# Fitting a minibinder to holo-[acyl-carrier-protein] synthase

How can a small protein cover a surface that is oily in some places, charged in others and edged with exposed backbone? This site on holo-[acyl-carrier-protein] synthase poses that problem. Its helices set phenylalanine, isoleucine and methionine among basic and acidic side chains, and a glycine-rich loop runs alongside them.

Target sequence: MIYGIGLDITELKRIASMAGRQKRFAERILTRSELDQYYELSEKRKNEFLAGRFAAKEAFSKAFGTGIGRQLSFQDIEIRKDQNGKPYIICTKLSQAAVHVSITHTKEYAAAQVVIERLSS

Starting design, a helical minibinder of 65 residues: PIDPFDVLDDDFTPEEESFFMEYWFALLDARDAGDDAEFNRILAEFKGKASPELYAKMVLYFAAN

This is the structural model for those sequences.
């Protein structure tokens, strides 16, 4: 059964502005593994990656039901890719659930949708 | 729940957004550490530096999340 659905859309220019003004912005959003990937990218790709991960983690927090705050931090959520390149989410605060994520971007926006399913019989 | 860009509207400059987000992250860090005294200290500092409107947005965020 669907436990929650979350959607987020974020302007790339807002993310670029934040990252340019605060050198620790990416470190606060990304896990260590994600940050390693981020630093290997060109500046344009860095901004797309960061915006996509930000949108995905916000979408997850909305599907989870709490938002980012006391119960859930950005560091609790990691986006990885499977052998086919499909994104999936690892979250230590979630058990017995399937998480589905889709991430897309244009020149101006990044968007993500998350569906959390409770695994029950 | 809401995200920080939901509480910030188009009337804020990039500098105001950056100022908000820096304090927002510091408040989240204090919450992650379970340090209520540090959270309150940071929030009071923000209140002293922020416009009343921007302060109200920060309060709204942590009330909603």
């Amino acid at each position: 059964m669907i436990y929650g659905i979350g959607l987020d859309i974020t302007e790339l220019k807002r993310i670029a502005s934040m990252a340019g003004r605060q050198k620790r912005f990416a470190e606060r959003i990304l896990t260590r593994s994600e940050l390693d990937q981020y630093y290997e990218l060109s500046e344009k790709r860095k901004n797309e990656f960061l915006a996509g991960r930000f949108a995905a983690k916000e979408a997850f927090s909305k599907a989870f039901g709490t938002g980012i705050g006391r119960q859930l931090s950005f560091q609790d959520i990691e986006i990885r890719k499977d052998q086919n390149g499909k994104p999936y989410i690892i979250c230590t605060k979630l058990s017995q659930a399937a998480v589905h994520v889709s991430i897309t971007h244009t020149k101006e926006y990044a968007a993500a949708q998350v569906v959390i399913e409770r695994l029950s019989s | 729940p809401i995200d920080p860009f939901d509480v910030l509207d188009d009337d804020f400059t990039p500098e105001e957004e950056s100022f908000f987000m820096e304090y927002w992250f510091a408040l989240l860090d204090a919450r992650d550490a379970g340090d209520d005294a540090e959270f309150n200290r940071i929030l009071a500092e923000f209140k002293g530096k922020a416009s009343p409107e921007l302060y109200a947005k920060m309060v709204l965020y942590f009330a909603a999340n």

Every structure here is a prediction, and every binding outcome is computed from such structures, with nothing measured. Each trial edits the running best, initially the starting design, and is compared with it.

## Trial 1

Q: Met21, in the binder's second helix, rests against the target's Met18. What follows from changing methionine 21 to glutamine?

A: Predicted affinity falls, and the edit is dropped. The variant cannot be placed reliably on the target, so its contacts are unknown. A polar amide is plausibly a poor partner for an oily methionine.

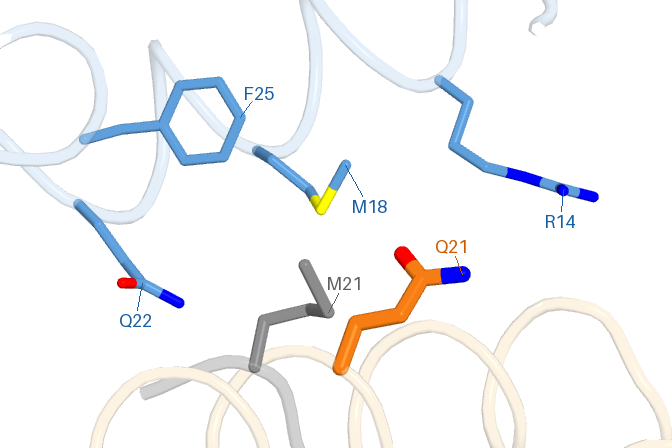
Methionine 21 to glutamine, with the old side chain in gray, the new in orange, and target Arg14, Met18, Gln22 and Phe25 in blue. Each close-up shows one of several predicted models, with close polar atoms joined by dashes; some don't hold up in repeat predictions, and the text doesn't count them.

## Trial 2

Q: Binder Ala26, in the same helix, just grazes target Arg28. How does alanine 26 to proline fare?

A: Predicted binding is about the same, so alanine stays. The proline makes no consistent target contact, while binder Pro4 now meets target Phe54. Proline usually strains a helix, and the contacts do not explain why it is tolerated here.

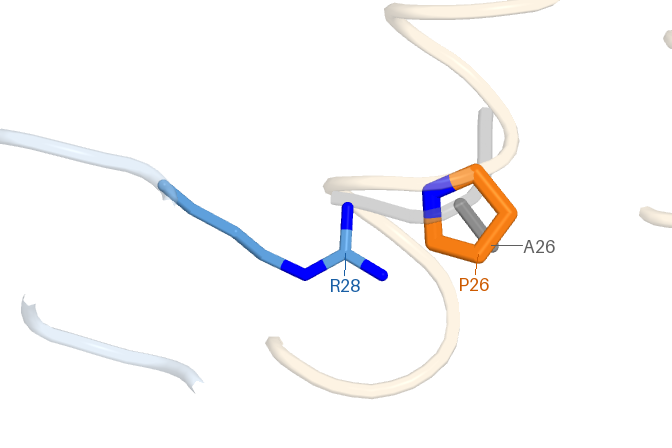
Alanine 26 to proline, shown with target Arg28.

## Trial 3

Q: Trp24, in the binder's second helix, lies against target Phe74. What does tryptophan 24 to tyrosine do?

A: The variant scores level with the running best and is not kept. Tyrosine only brushes target Glu58, Ile68 and Phe74. Elsewhere, binder Asp3 loses its salt bridge to target Lys62, and binder Phe5 gains a backbone hydrogen bond with target Arg14. Such shifts may offset one another.

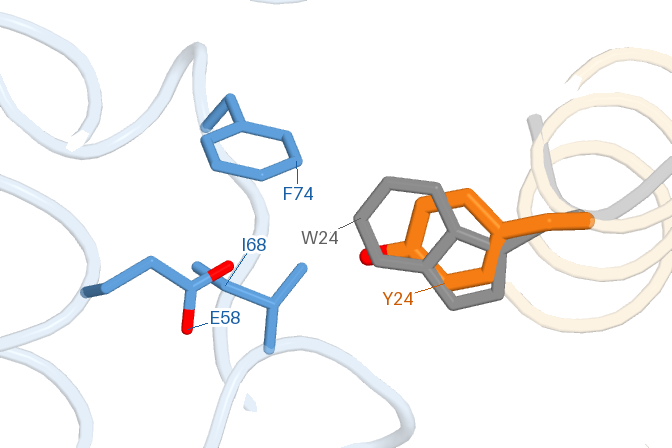
Tryptophan 24 to tyrosine, with target Glu58, Ile68 and Phe74.

## Trial 4

Q: Binder Ala26 has only its light contact with target Arg28. What is the effect of alanine 26 to glycine?

A: Predicted affinity hardly moves, and alanine remains. Glycine has no lasting contact with the target. With proline also neutral, the alanine methyl group probably contributes little to the interface.

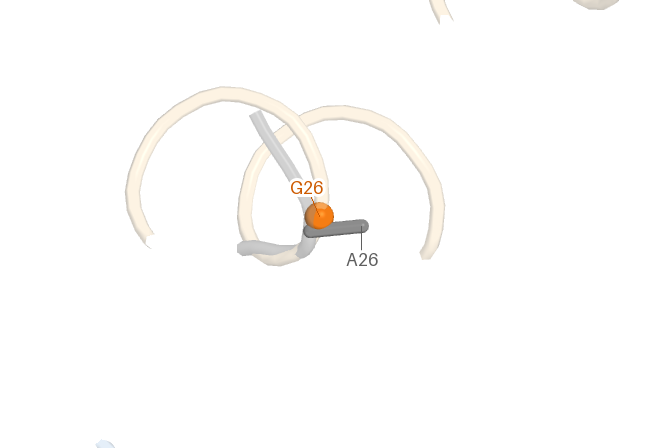
Alanine 26 to glycine, with no target residue near enough to draw.

## Trial 5

Q: Asp32, in the binder's second helix, skims Gly69 and Ser73 in the target's loop. How does aspartate 32 to glutamine compare?

A: It brings a large predicted gain and becomes the running best. Gln32 fits against both residues and hydrogen-bonds to the backbone of target Gly69. Glutamine is longer than aspartate, and its neutral amide can donate hydrogen bonds as well as accept them, which likely suits exposed loop backbone. Contacts also shift near the binder's N-terminus, where Asp3 loses its salt bridge to target Lys62.

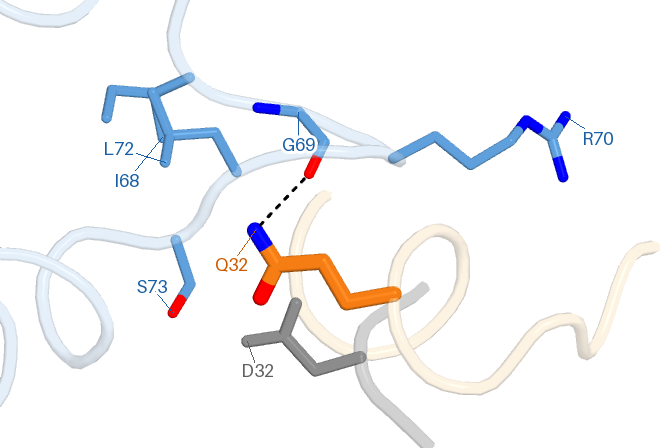
Aspartate 32 to glutamine, with target Ile68, Gly69, Arg70, Leu72 and Ser73.

## Trial 6

Q: Asp36, in the binder's third helix, makes glancing contact with target Arg70. What comes of aspartate 36 to glutamate?

A: There is no appreciable predicted change, so aspartate is retained. Despite its extra reach, glutamate finds no regular partner on the target. This position seems too peripheral for the length of the acid to matter.

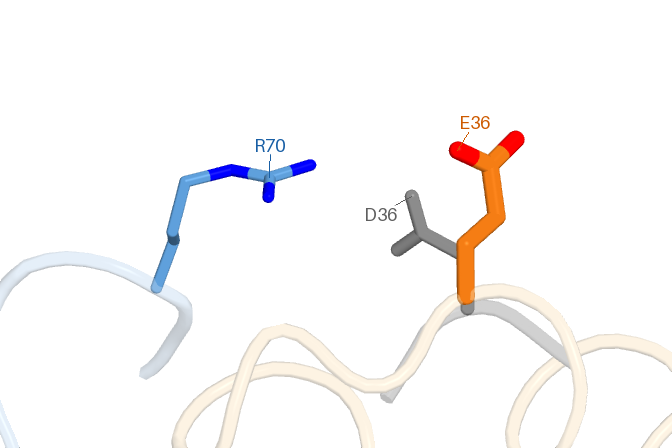
Aspartate 36 to glutamate, shown with target Arg70.

## Trial 7

Q: Arg31, in the binder's second helix, leans on target Arg70, bringing like charges together. How does arginine 31 to tyrosine fare?

A: The edit is predicted to diminish binding and is set aside. Tyrosine removes the charge pairing and lies against target Gly69 and Arg70. However, binder Glu22 loses contact with target Gln22, and binder Asp3 trades contacts with target Asp8 and Phe54 for a salt bridge to target Lys62. The rigid ring may nudge the binder into a less favorable fit.

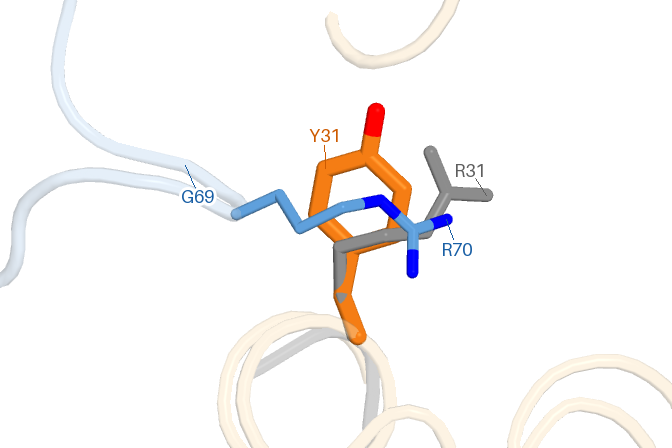
Arginine 31 to tyrosine, with target Gly69 and Arg70.

## Trial 8

Q: Glu17, in the binder's second helix, forms a salt bridge with target Arg14. What does glutamate 17 to arginine do?

A: The result is a predicted loss, so glutamate stays. Arg17 still touches target Arg14, but now sets positive charge beside positive charge. Binder Asp10 picks up a salt bridge to that arginine, apparently too little to make up for turning an attraction into a repulsion.

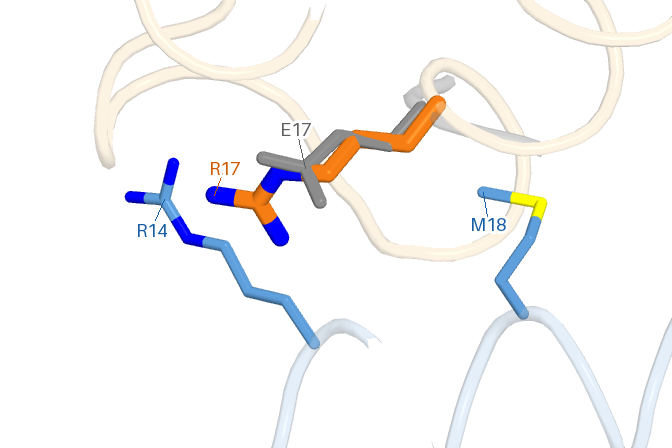
Glutamate 17 to arginine, with target Arg14 and Met18.

## Trial 9

Q: Binder Arg31 still sits against the similarly charged target Arg70. What follows from arginine 31 to leucine?

A: Predicted affinity holds steady, and the running best stands. Leucine contacts target Gly69 and Arg70, as tyrosine did, without the penalty. Removing the positive charge seems to offer little in itself, and a smaller side chain may be easier to accommodate than a ring.

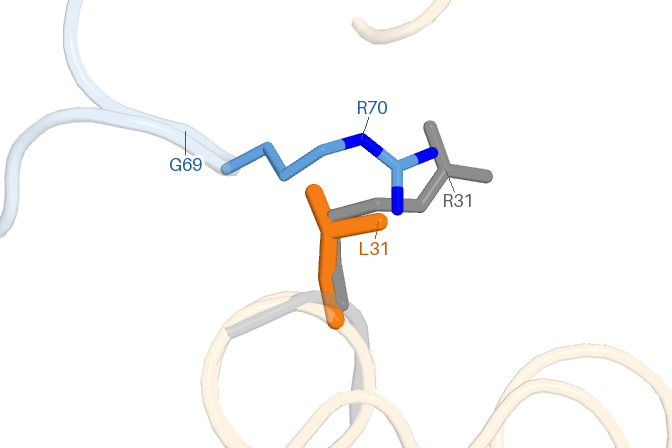
Arginine 31 to leucine, with target Gly69 and Arg70.

## Trial 10

Q: Binder Met21 makes a nonpolar contact with target Met18. How does methionine 21 to histidine compare?

A: Predicted affinity falls sharply, and methionine is kept. Histidine still touches target Met18, but contacts rearrange elsewhere, and binder Asp9 loses a backbone hydrogen bond with target Arg14. Together with the glutamine result, this suggests that the spot favors a flexible, nonpolar side chain. Keeping a contact does not guarantee suitable chemistry.

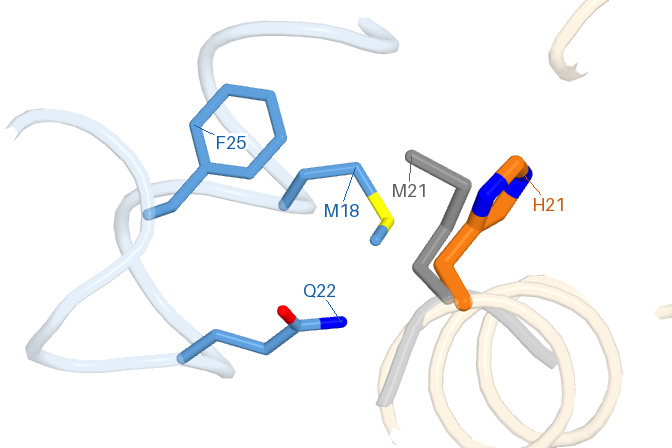
Methionine 21 to histidine, with target Met18, Gln22 and Phe25.

## Trial 11

Q: Asn65, at the binder's C-terminus, brushes target Thr66, Gly67 and Ile68. What is the effect of asparagine 65 to tryptophan?

A: This variant scores far below the running best and is discarded. Tryptophan settles against target Ile68 and Gly69, while binder Pro1 and Asp3 lose contacts with target Lys62 and Asp8, respectively. The bulky ring may crowd the loop that binder Gln32 engages, though the contacts do not account for so large a drop.

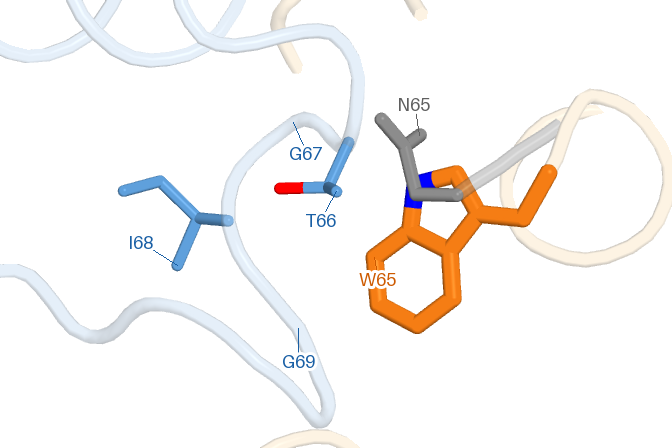
Asparagine 65 to tryptophan, with target Thr66, Gly67, Ile68 and Gly69.

## Trial 12

Q: Leu28, in the binder's second helix, nestles against target Ile68. What comes of leucine 28 to isoleucine?

A: A predicted loss follows, so leucine remains. Isoleucine keeps the contact with target Ile68, and the mixed changes elsewhere give no clear cause. Because isoleucine branches closer to the backbone, it may fit this helical position less comfortably despite being just as oily.

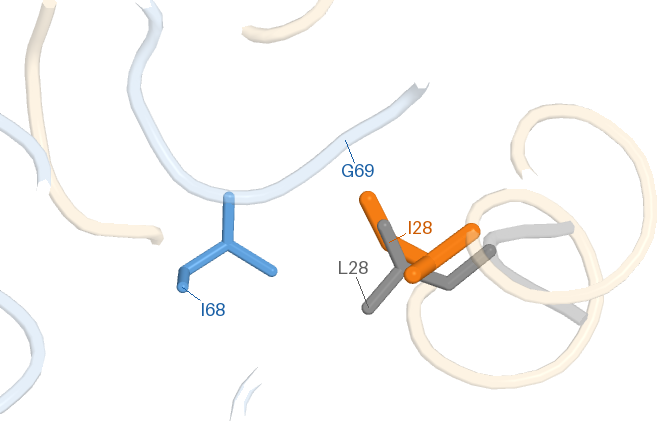
Leucine 28 to isoleucine, with target Ile68 and Gly69.

## Trial 13

Q: Asp10 lies in the loop between the binder's first two helices and has no consistent target partner. How does aspartate 10 to glycine fare?

A: The edit is predicted to boost binding and joins Gln32 in the running best. Glycine only grazes target Arg14, and binder Asp9 loses its backbone hydrogen bond with that residue, so direct contacts do not explain the result. Glycine may let the loop turn with less strain, or relieve charge crowding in this acidic stretch.

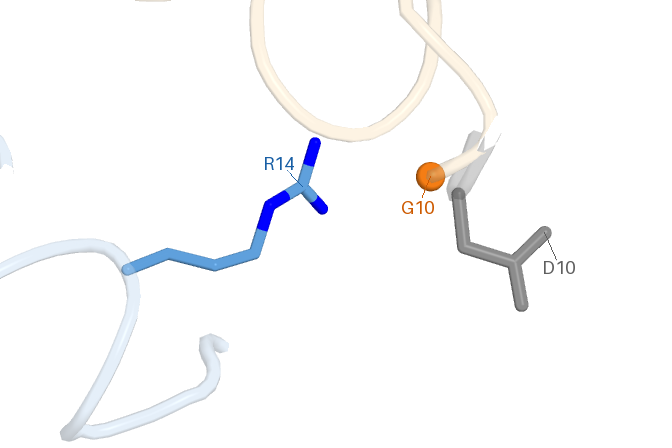
Aspartate 10 to glycine, shown with target Arg14.

## Trial 14

Q: Asp3, in the binder's N-terminal loop, touches target Glu58 and lies near target Asp8, both acidic like itself. What does aspartate 3 to serine do?

A: Predicted affinity rises, and the edit is carried forward. Ser3 keeps the contact with target Glu58 without bringing a negative charge near either acid. No other contacts change, so relief of repulsion is the likeliest reason.

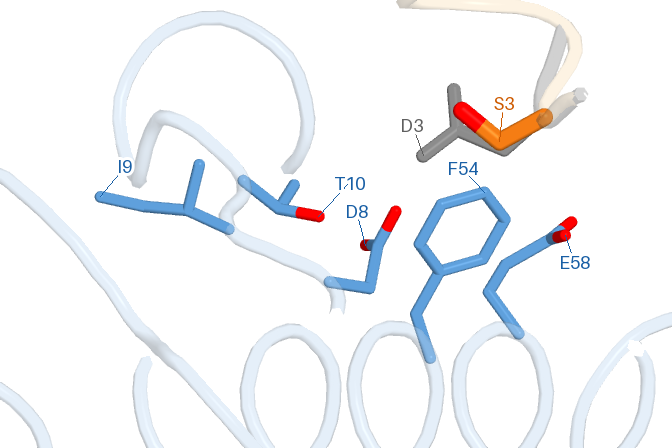
Aspartate 3 to serine, with target Asp8, Ile9, Thr10, Phe54 and Glu58.

## Trial 15

Q: Tyr61, in the binder's fourth helix, hydrogen-bonds to the backbone of target Ile68. What follows from tyrosine 61 to leucine?

A: Predicted binding is essentially unchanged, and tyrosine stays. Leucine has no stable target contact, but binder Asn65 now hydrogen-bonds to the backbone of target Ile68, and binder Trp24 also meets that residue. These new contacts may compensate for the lost bond.

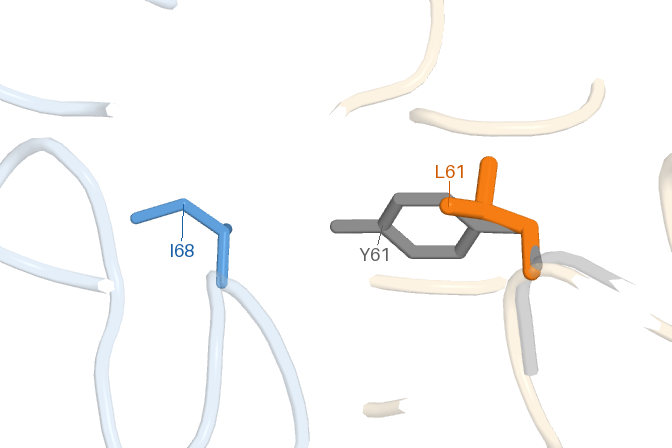
Tyrosine 61 to leucine, shown with target Ile68.

## Trial 16

Q: Binder Arg31 lays its long, charged side chain against target Arg70. How does arginine 31 to glycine compare?

A: It scores about even with the running best and is not adopted. Glycine makes a backbone hydrogen bond with target Arg70, while hydrogen bonds between binder Phe25 and target Arg28, and between binder Gln32 and target Leu72, disappear. The arginine side chain appears dispensable, perhaps because its packing and its repulsion roughly cancel.

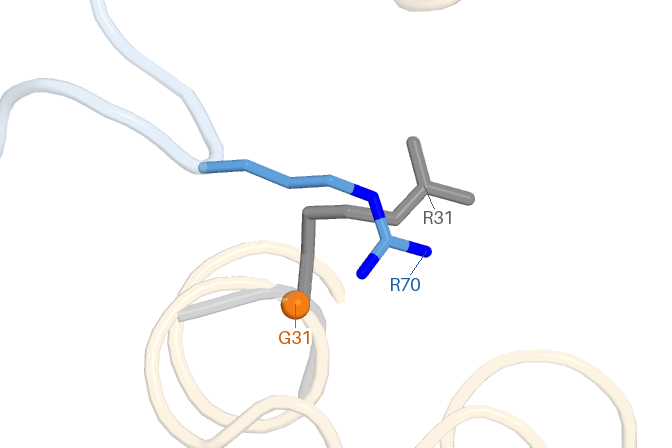
Arginine 31 to glycine, shown with target Arg70.

## Trial 17

Q: Binder Tyr61 offers its hydroxyl to the backbone of target Ile68. What is the effect of tyrosine 61 to phenylalanine?

A: This edit is predicted to diminish binding and is dropped. Without the hydroxyl, the ring merely skims target Ile68. Leucine also gave up the hydrogen bond, but here no replacement forms. The retained ring may prevent the rearrangement that leucine allowed.

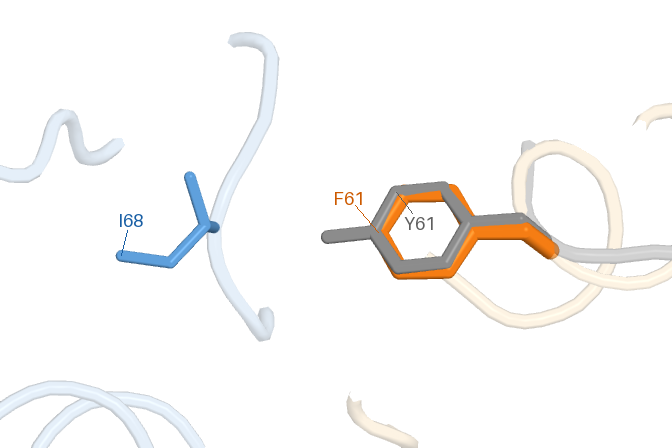
Tyrosine 61 to phenylalanine, shown with target Ile68.

## Trial 18

Q: Gly10, in the binder's loop, is in faint contact with target Arg14. What comes of glycine 10 to isoleucine?

A: The variant scores below the running best, so glycine stays. Isoleucine makes no dependable target contact. Binder Phe5 loses its backbone hydrogen bond with target Arg14 as binder Leu8 gains one, and binder Phe25 loses its bond with target Arg28. A branched residue probably restricts the loop, consistent with glycine also outscoring aspartate.

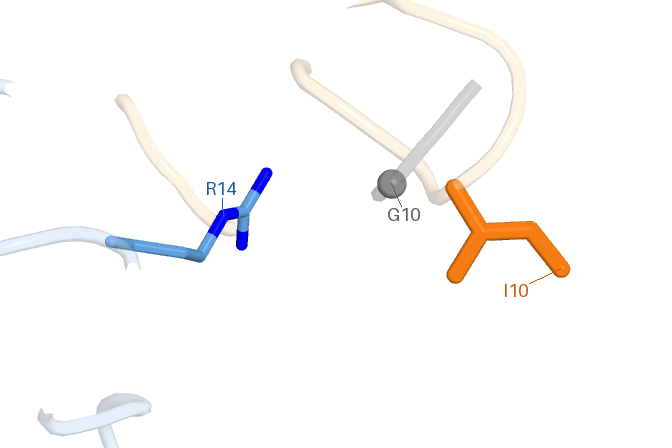
Glycine 10 to isoleucine, shown with target Arg14.

## Trial 19

Q: Phe5, in the binder's first helix, sits among target Thr10, Arg14, Ile15, Met18 and Phe54, sharing a backbone hydrogen bond with that arginine. How does phenylalanine 5 to leucine fare?

A: Predicted affinity falls, and phenylalanine is retained. Leucine preserves the hydrogen bond and the contacts with target Arg14 and Phe54, but loses those with target Thr10, Ile15 and Met18. It seems too small to fill this largely nonpolar pocket.

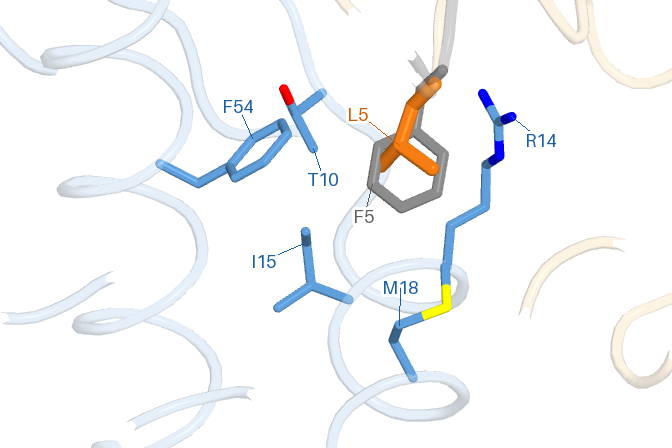
Phenylalanine 5 to leucine, with target Thr10, Arg14, Ile15, Met18 and Phe54.

## The overall best design

The top-ranked variant combines aspartate 3 to serine, aspartate 10 to glycine and aspartate 32 to glutamine. It scores far above the starting design, and its interface is predicted with confidence.

Final sequence: PISPFDVLDGDFTPEEESFFMEYWFALLDARQAGDDAEFNRILAEFKGKASPELYAKMVLYFAAN

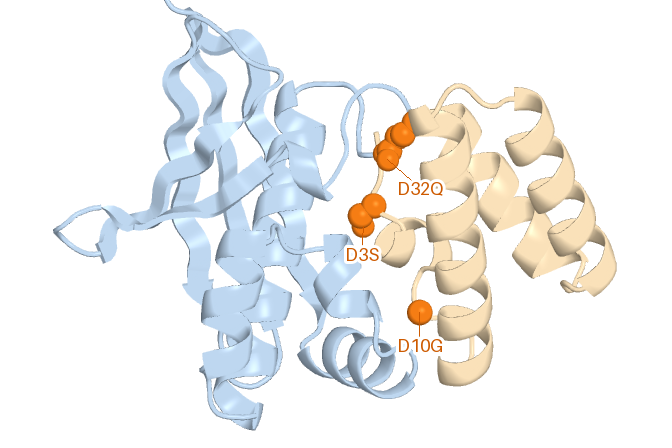
The whole final complex, with the target in pale blue, the binder in pale orange and the side chains that differ from the start as orange spheres.

## What this target wants from a binder

The predictions favor a well-fitted nonpolar core. On the binder, that means an aromatic ring at position 5, a flexible methionine at 21 against target Met18, and leucine rather than isoleucine at 28 against target Ile68. Binder Phe25, never edited, covers target Phe25, Arg28, Ile29 and Phe74, while binder position 24 accepts tryptophan or tyrosine.

Along the target's glycine-rich loop, the predictions favor side chains that hydrogen-bond to backbone, as binder Gln32 and Tyr61 do. Losing the tyrosine's bond is tolerated in the variant where another residue supplies one.

Charge is best matched locally. The models prefer an acid at binder position 17, facing target Arg14, and a small neutral residue at position 3, near target Asp8 and Glu58. Binder Asp6 and Asp29 form salt bridges with target Lys62 and Arg28, respectively, though neither is varied. Glycine is favored at binder position 10, probably for the loop's shape, while the edits at 26, 31 and 36 offer no predicted gain.

The predictions argue against polar replacements at binder position 21, a positive charge at 17, a smaller side chain at 5, isoleucine at 10 or 28, phenylalanine at 61, and bulky aromatic rings at 31 or 65 beside the target's loop.